# Fitting a minibinder to a halobacterial cyclase

A surface that mixes carboxylates with nonpolar side chains poses a chemical problem: a binder must cover the greasy parts without stripping water from charges it cannot pair. The target here, a cyclase from Halobacteria, presented such a surface.

Target sequence: MVSWGCPIKPREASGLDPEAVHAKHEIEDYDTWERHHEDNADRRAAHGSLGSQAFRPADGEDTVIVLQEVADDRLDEALAYYDSDEFAETLEEAGVVSLAESAVLEKVHEGDA

Starting minibinder, 67 residues: NILEELYIKFMRKMDILYRIFLRENGLDDDDDDDDENYRRFLSSSAARFARQNFRVKVRYYRRKLRQ

Computed backbone of the complex, before any changes:
Amino acid sequence: MVSWGCPIKPREASGLDPEAVHAKHEIEDYDTWERHHEDNADRRAAHGSLGSQAFRPADGEDTVIVLQEVADDRLDEALAYYDSDEFAETLEEAGVVSLAESAVLEKVHEGDA
Amino acid sequence: NILEELYIKFMRKMDILYRIFLRENGLDDDDDDDDENYRRFLSSSAARFARQNFRVKVRYYRRKLRQ
């Protein structure tokens, strides 16, 4: 039994490519936020969004957690949009008070349960 | 005023994030590459998110002060 001594792992390719952007919003009013979030979906899609899911604390109404799936090859474009004054204006109109958390996420596991 | 407080907090956070960026990338902040390192930092997701949060808060409080 012989194991080879050649370099096995030259460079991690794109195994760290982000698949999502997470944002936790502090908001004034959920119904207002939802309406504007829906109204701005086309702008997010134009900058690489593949879709979003939004969650609220079951007993809280002033926070929304959004998971935004982003095309692997358009992350820089999405981040530039999320960094833009245009995007900040959409959040202002939606009644967002602050972005309490934001992160780029990599999907590392997907399970049936 | 609230806007000045937000700006001071933002600048402190950016300084902390920049120092973390330098450490995580094995970079030195006291020599020839300072301008390039800071420009690279500004493109990082951490710096972008901090600027986004600052813009959102400023827009919110400016709107409330006008009402």

All structures, and all judgments of whether an edit helped or hurt binding, were computed rather than measured. The starting design had no reliable placement on the target. Each candidate was made from the best design so far, and only improvements were carried forward.

## The middle of binder helix 3 and the target's strands

With K57Y present, the binder's hold on the target was predicted to loosen. Neither the lysine nor the tyrosine version could be placed with confidence, so contacts did not explain the difference.

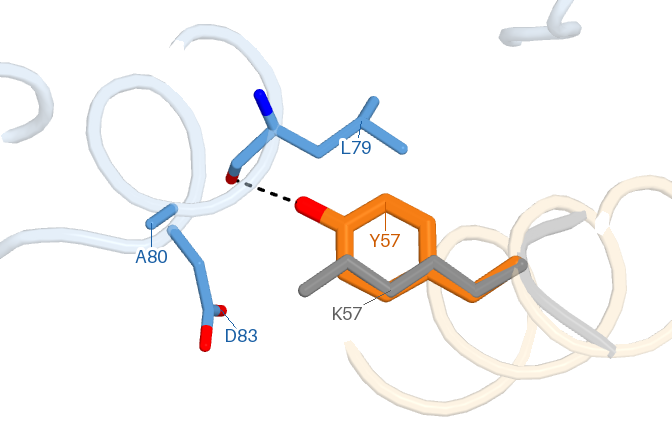
K57Y near target L79, A80 and D83, with the old binder laid onto the new pose, the old side chain gray, the new one orange and target residues blue. Each close-up shows one of several predicted models, with close polar atoms joined by dashes; some don't hold up in repeat predictions, and the text doesn't count them.

N53D made predicted binding stronger. The binder now took up a defined position, with its aspartate resting against target L99 and hydrogen bonding to that residue's backbone. A carboxylate is a good acceptor for a backbone NH, which may have helped align the helix with the strand. N53D was carried forward.

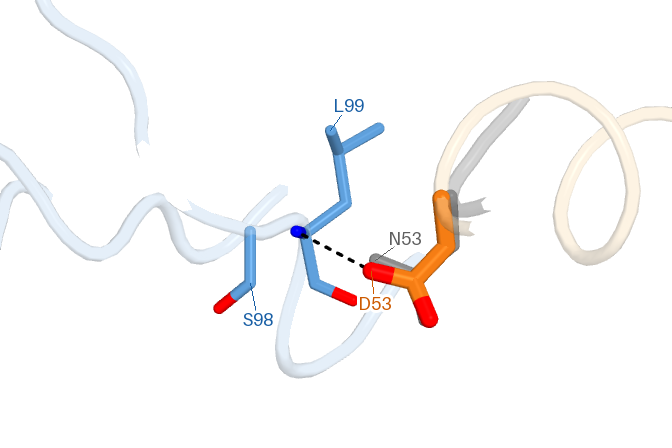
N53D beside target S98 and L99.

In the F49Y variant, modelled recognition of the target was poorer. The phenylalanine had nestled among target V21, L79, S102, A103 and V104, whereas the tyrosine version had no dependable placement. This largely nonpolar patch probably offered little compensation for burying a hydroxyl.

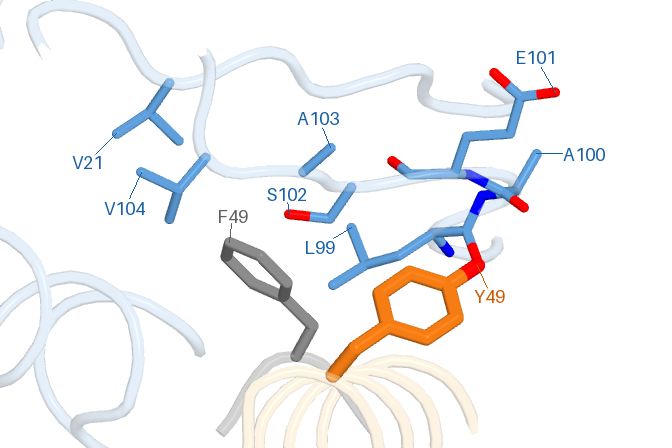
F49Y with target V21 and the stretch from L99 to V104.

## Binder helix 3 and the target's acidic helices

R55L/R59W rendered the binder far less sticky in the model. Binder R55 had formed salt bridges with target D83 and D85 and a hydrogen bond to the D83 backbone. Binder R59 had lain along target A88 and E89 and paired with E92. With both replaced, the docking became uncertain, plausibly because nonpolar side chains could not complement the acids, although neither edit was tested alone.

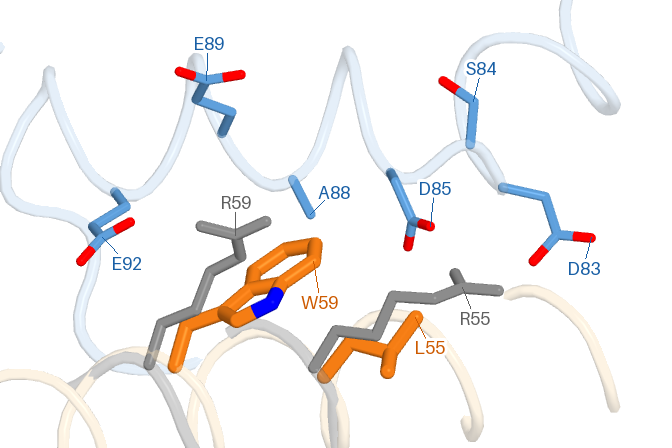
R55L/R59W laid onto the earlier design's pose, with target D83, D85, A88, E89 and E92.

Given R48Y/Q52A, the binder's grip was expected to loosen greatly. Previously, binder R48 had made a salt bridge with target D83, while binder Q52 had hydrogen bonded to the backbone of target Y82 and S84 and touched A88 and L99. No trustworthy arrangement emerged afterward, and this candidate alone could not show which edit was responsible.

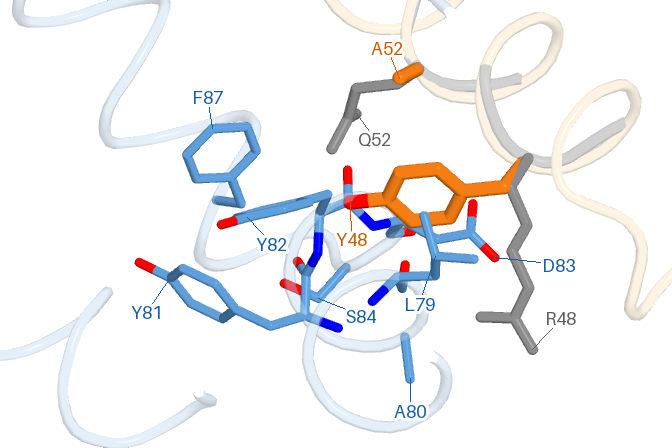
R48Y/Q52A laid onto the earlier design's pose, with target L79, Y82, D83 and S84.

By prediction, R48N/R59Y made binding much weaker. It removed the arginines paired with target D83 and E92, and the binder's position became unclear. Asparagine and tyrosine can form hydrogen bonds but carry no charge, suggesting that polarity alone was insufficient at one or both positions.

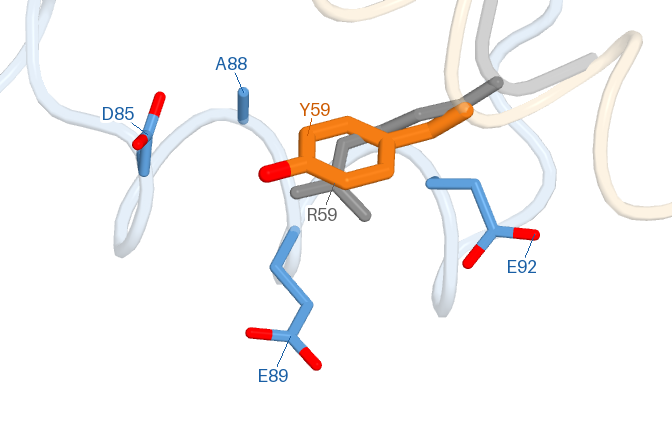
R59Y with target D85, A88, E89 and E92.

In the Q52A variant, computed recognition was better. Alanine gave up the glutamine's backbone hydrogen bonds and only grazed target Y82, D83 and L99. Elsewhere, however, binder S45 gained contact with target L79, and binder R55 settled against target D83. A smaller side chain may have let the helix seat more closely. Q52A was kept, and its result pointed to R48Y as the liability in the earlier pair.

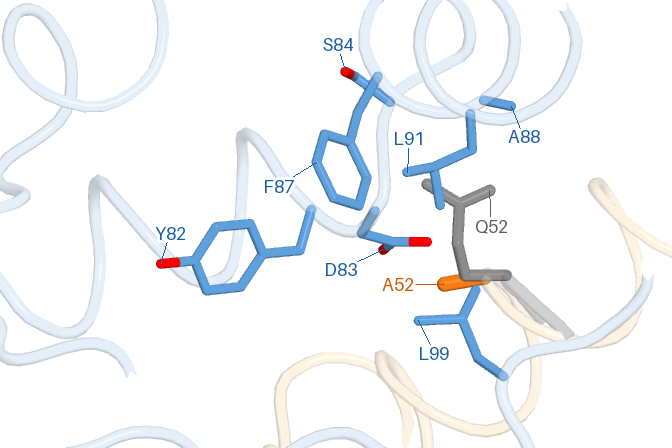
Q52A among target Y82, D83, S84, A88 and L99.

## The nonpolar centre and its borders

V56W/K57S left the modelled binder much less sticky. Binder V56 had fitted against target L91, V96, V97, S98 and L99, with binder K57 leaning on target S98. The variant could not be positioned reliably. Tryptophan may have been too bulky, but the loss of lysine could also have contributed.

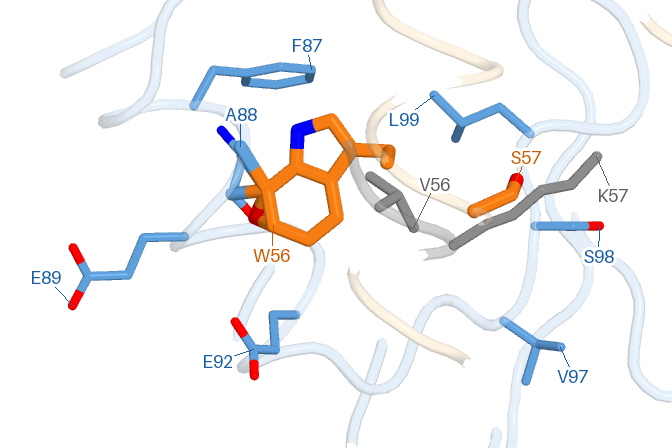
V56W/K57S with target A88, E92, V97, S98 and L99.

With V56I alone, the predicted hold loosened sharply. Isoleucine is just a methylene larger than valine, yet the fit among target L91, V96 and L99 gave way to an uncertain placement. The site apparently had little spare room.

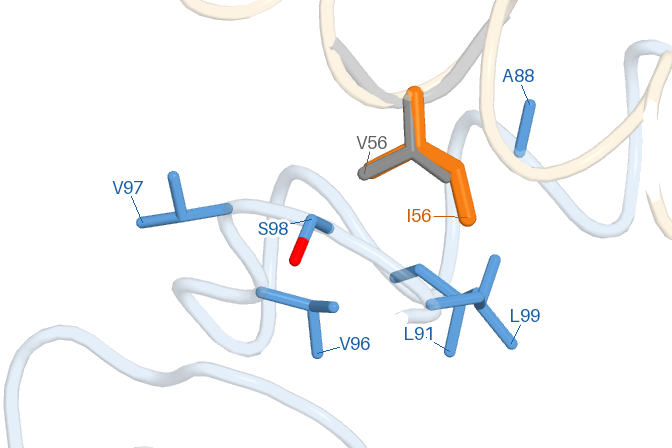
V56I laid onto the earlier design's pose, with target A88, L91, V96 and L99.

A52F was predicted to make binding far weaker. Alanine's light touch on target Y82, D83 and L99 could have suggested a cavity to fill, but phenylalanine yielded no convincing complex. Since alanine had also outperformed glutamine, this position probably needed to stay small.

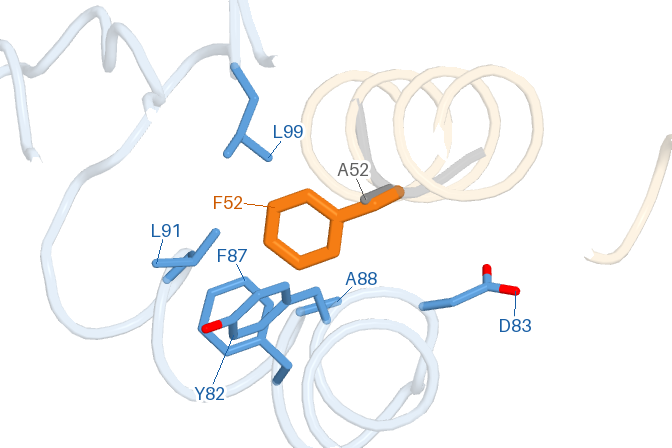
A52F laid onto the earlier design's pose, with target Y82, D83, F87 and L99.

In the R48K/V56Y variant, predicted recognition was far poorer. In the best design so far, binder R48 lay against target L79, A80 and D83, and binder V56 occupied the nonpolar centre. Neither replacement had contacts that could be trusted. Crowding by tyrosine would fit the other enlargements at position 56, though lysine, despite keeping the charge, might also have been a poor substitute at 48.

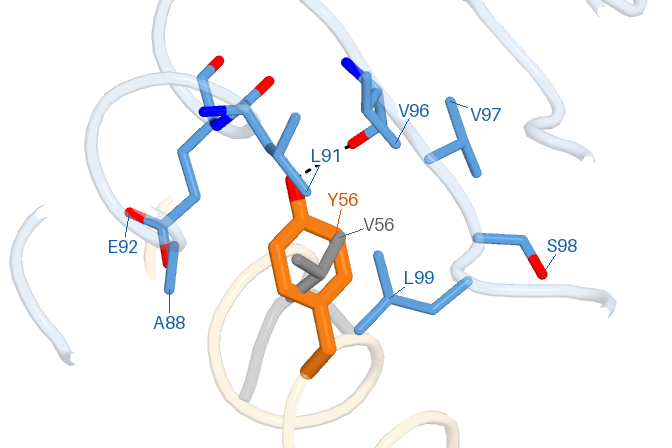
V56Y with target L91, E92, V96 and L99.

K57D rendered the binder far less sticky in the calculation. The lysine had touched target S98, while the aspartate version found no settled position. Repulsion from the acidic target was one possible cause. Neutral tyrosine had also fared worse here, so lysine's positive charge or flexible reach may itself have mattered.

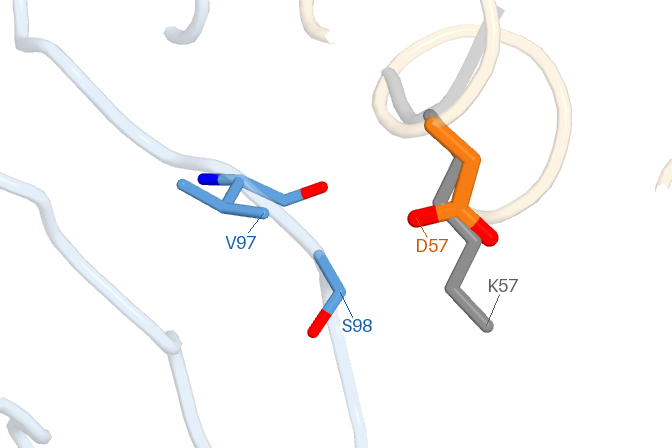
K57D laid onto the earlier design's pose, beside target V97 and S98.

## The two ends of the interface

With R40F/Y60R present, the binder's hold was expected to tighten. Like the tyrosine before it, binder R60 touched target V97, but it added a salt bridge to target E28 in a loop. Binder position 40, in helix 2, had no persistent target contact before or after. Y60R was therefore the likelier contributor, though it was not isolated.

Other contacts shifted too. Binder R48 regained its salt bridge with target D83 and left A80, binder V56 exchanged target V97 for A88, and binder D53 lost its packing against target L99. Both edits were carried forward.

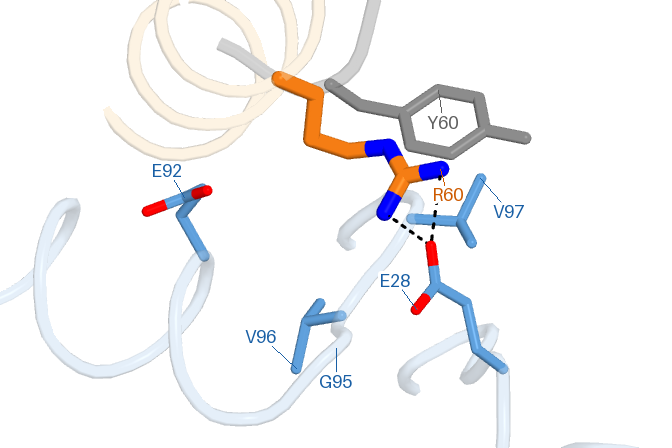
Y60R with target E28, E92 and V97.

R48N/R59E made computed binding much weaker. Binder R48 had touched target L79 and paired with D83, and binder R59 had rested along target A88, E89 and E92. The variant lacked a credible docking. Removing one positive charge and reversing another beside target glutamates probably spoiled the electrostatic match.

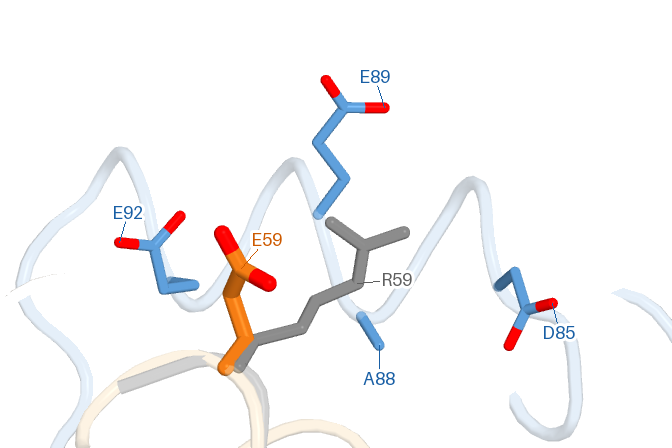
R59E laid onto the earlier design's pose, with target D85, A88, E89 and E92.

In the R48W variant, modelled recognition was much poorer. Arginine had offered both a hydrocarbon stem to target L79 and a charged tip to D83. Tryptophan could offer nonpolar surface but no salt bridge, which may explain why the binder's placement became doubtful.

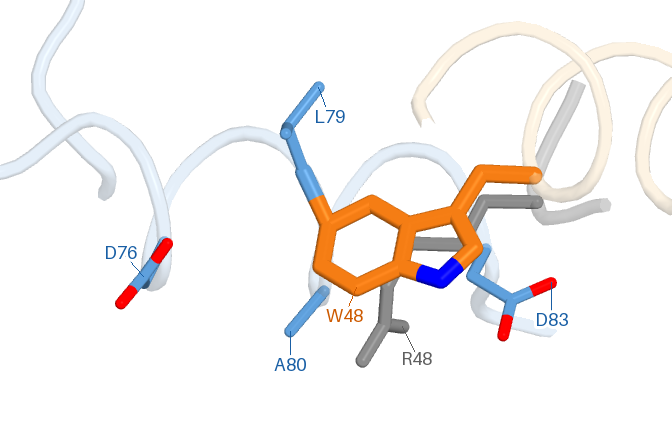
R48W with target D76, L79, A80 and D83.

R19Q/S45P rendered the binder stickier in the prediction. Where serine had touched target L79, proline reached both L79 and V104, and binder D53 recovered its packing against target L99. Proline's nonpolar ring is often well tolerated near the start of a helix and may have suited this patch. Binder position 19, in helix 1, made no lasting target contact in either form, but a contribution from R19Q could not be excluded. Both edits were kept.

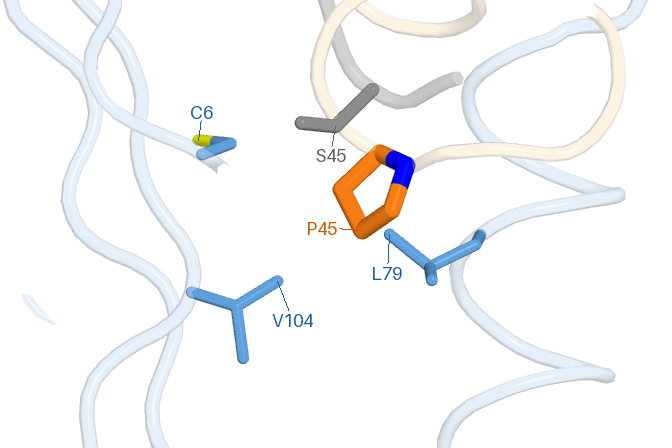
S45P with target C6, L79 and V104.

## The whole interface

The best design overall carried R19Q/R40F/S45P/Q52A/N53D/Y60R. It was predicted to bind far better than the start, through a confidently modelled interface.

Final sequence: NILEELYIKFMRKMDILYQIFLRENGLDDDDDDDDENYRFFLSSPAARFARADFRVKVRRYRRKLRQ

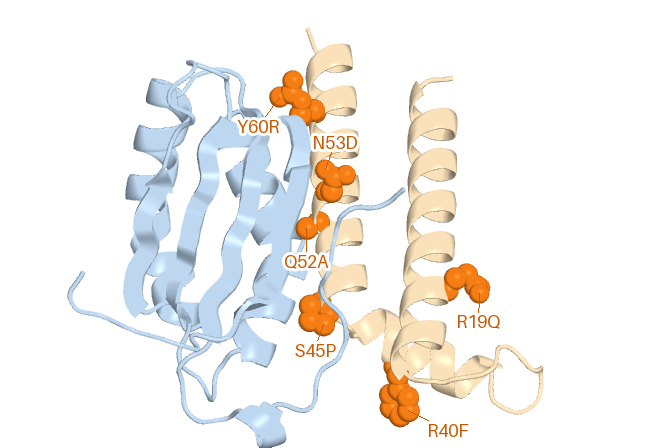
The final complex, with the target pale blue, the binder pale orange and side chains that differ from the start as orange spheres.

The predictions favored a single binding helix with a closely fitted centre. On the binder, that meant phenylalanine at 49 against the patch around target V21 and V104, a small alanine at 52, aspartate at 53 for the backbone of target L99, and a compact valine at 56. Proline at 45 extended the nonpolar contact, though it was tested only in a pair.

Around that centre, they favored long, positive side chains. Binder R48, R51 and R55 paired with target D83, and R55 also reached target D85. Binder R59 and R63 paired with target E92, binder R60 paired with target E28, and binder K57 lay against target S98. Binder R51 and R63 were never varied, so their roles rested on modelled contacts alone.

The changes to avoid, on these predictions, were extra bulk at binder positions 52 or 56, a ring hydroxyl at 49, and neutral or acidic replacements at 48 and 57. The same caution about charge probably applied at 55 and 59, which were changed only in paired edits.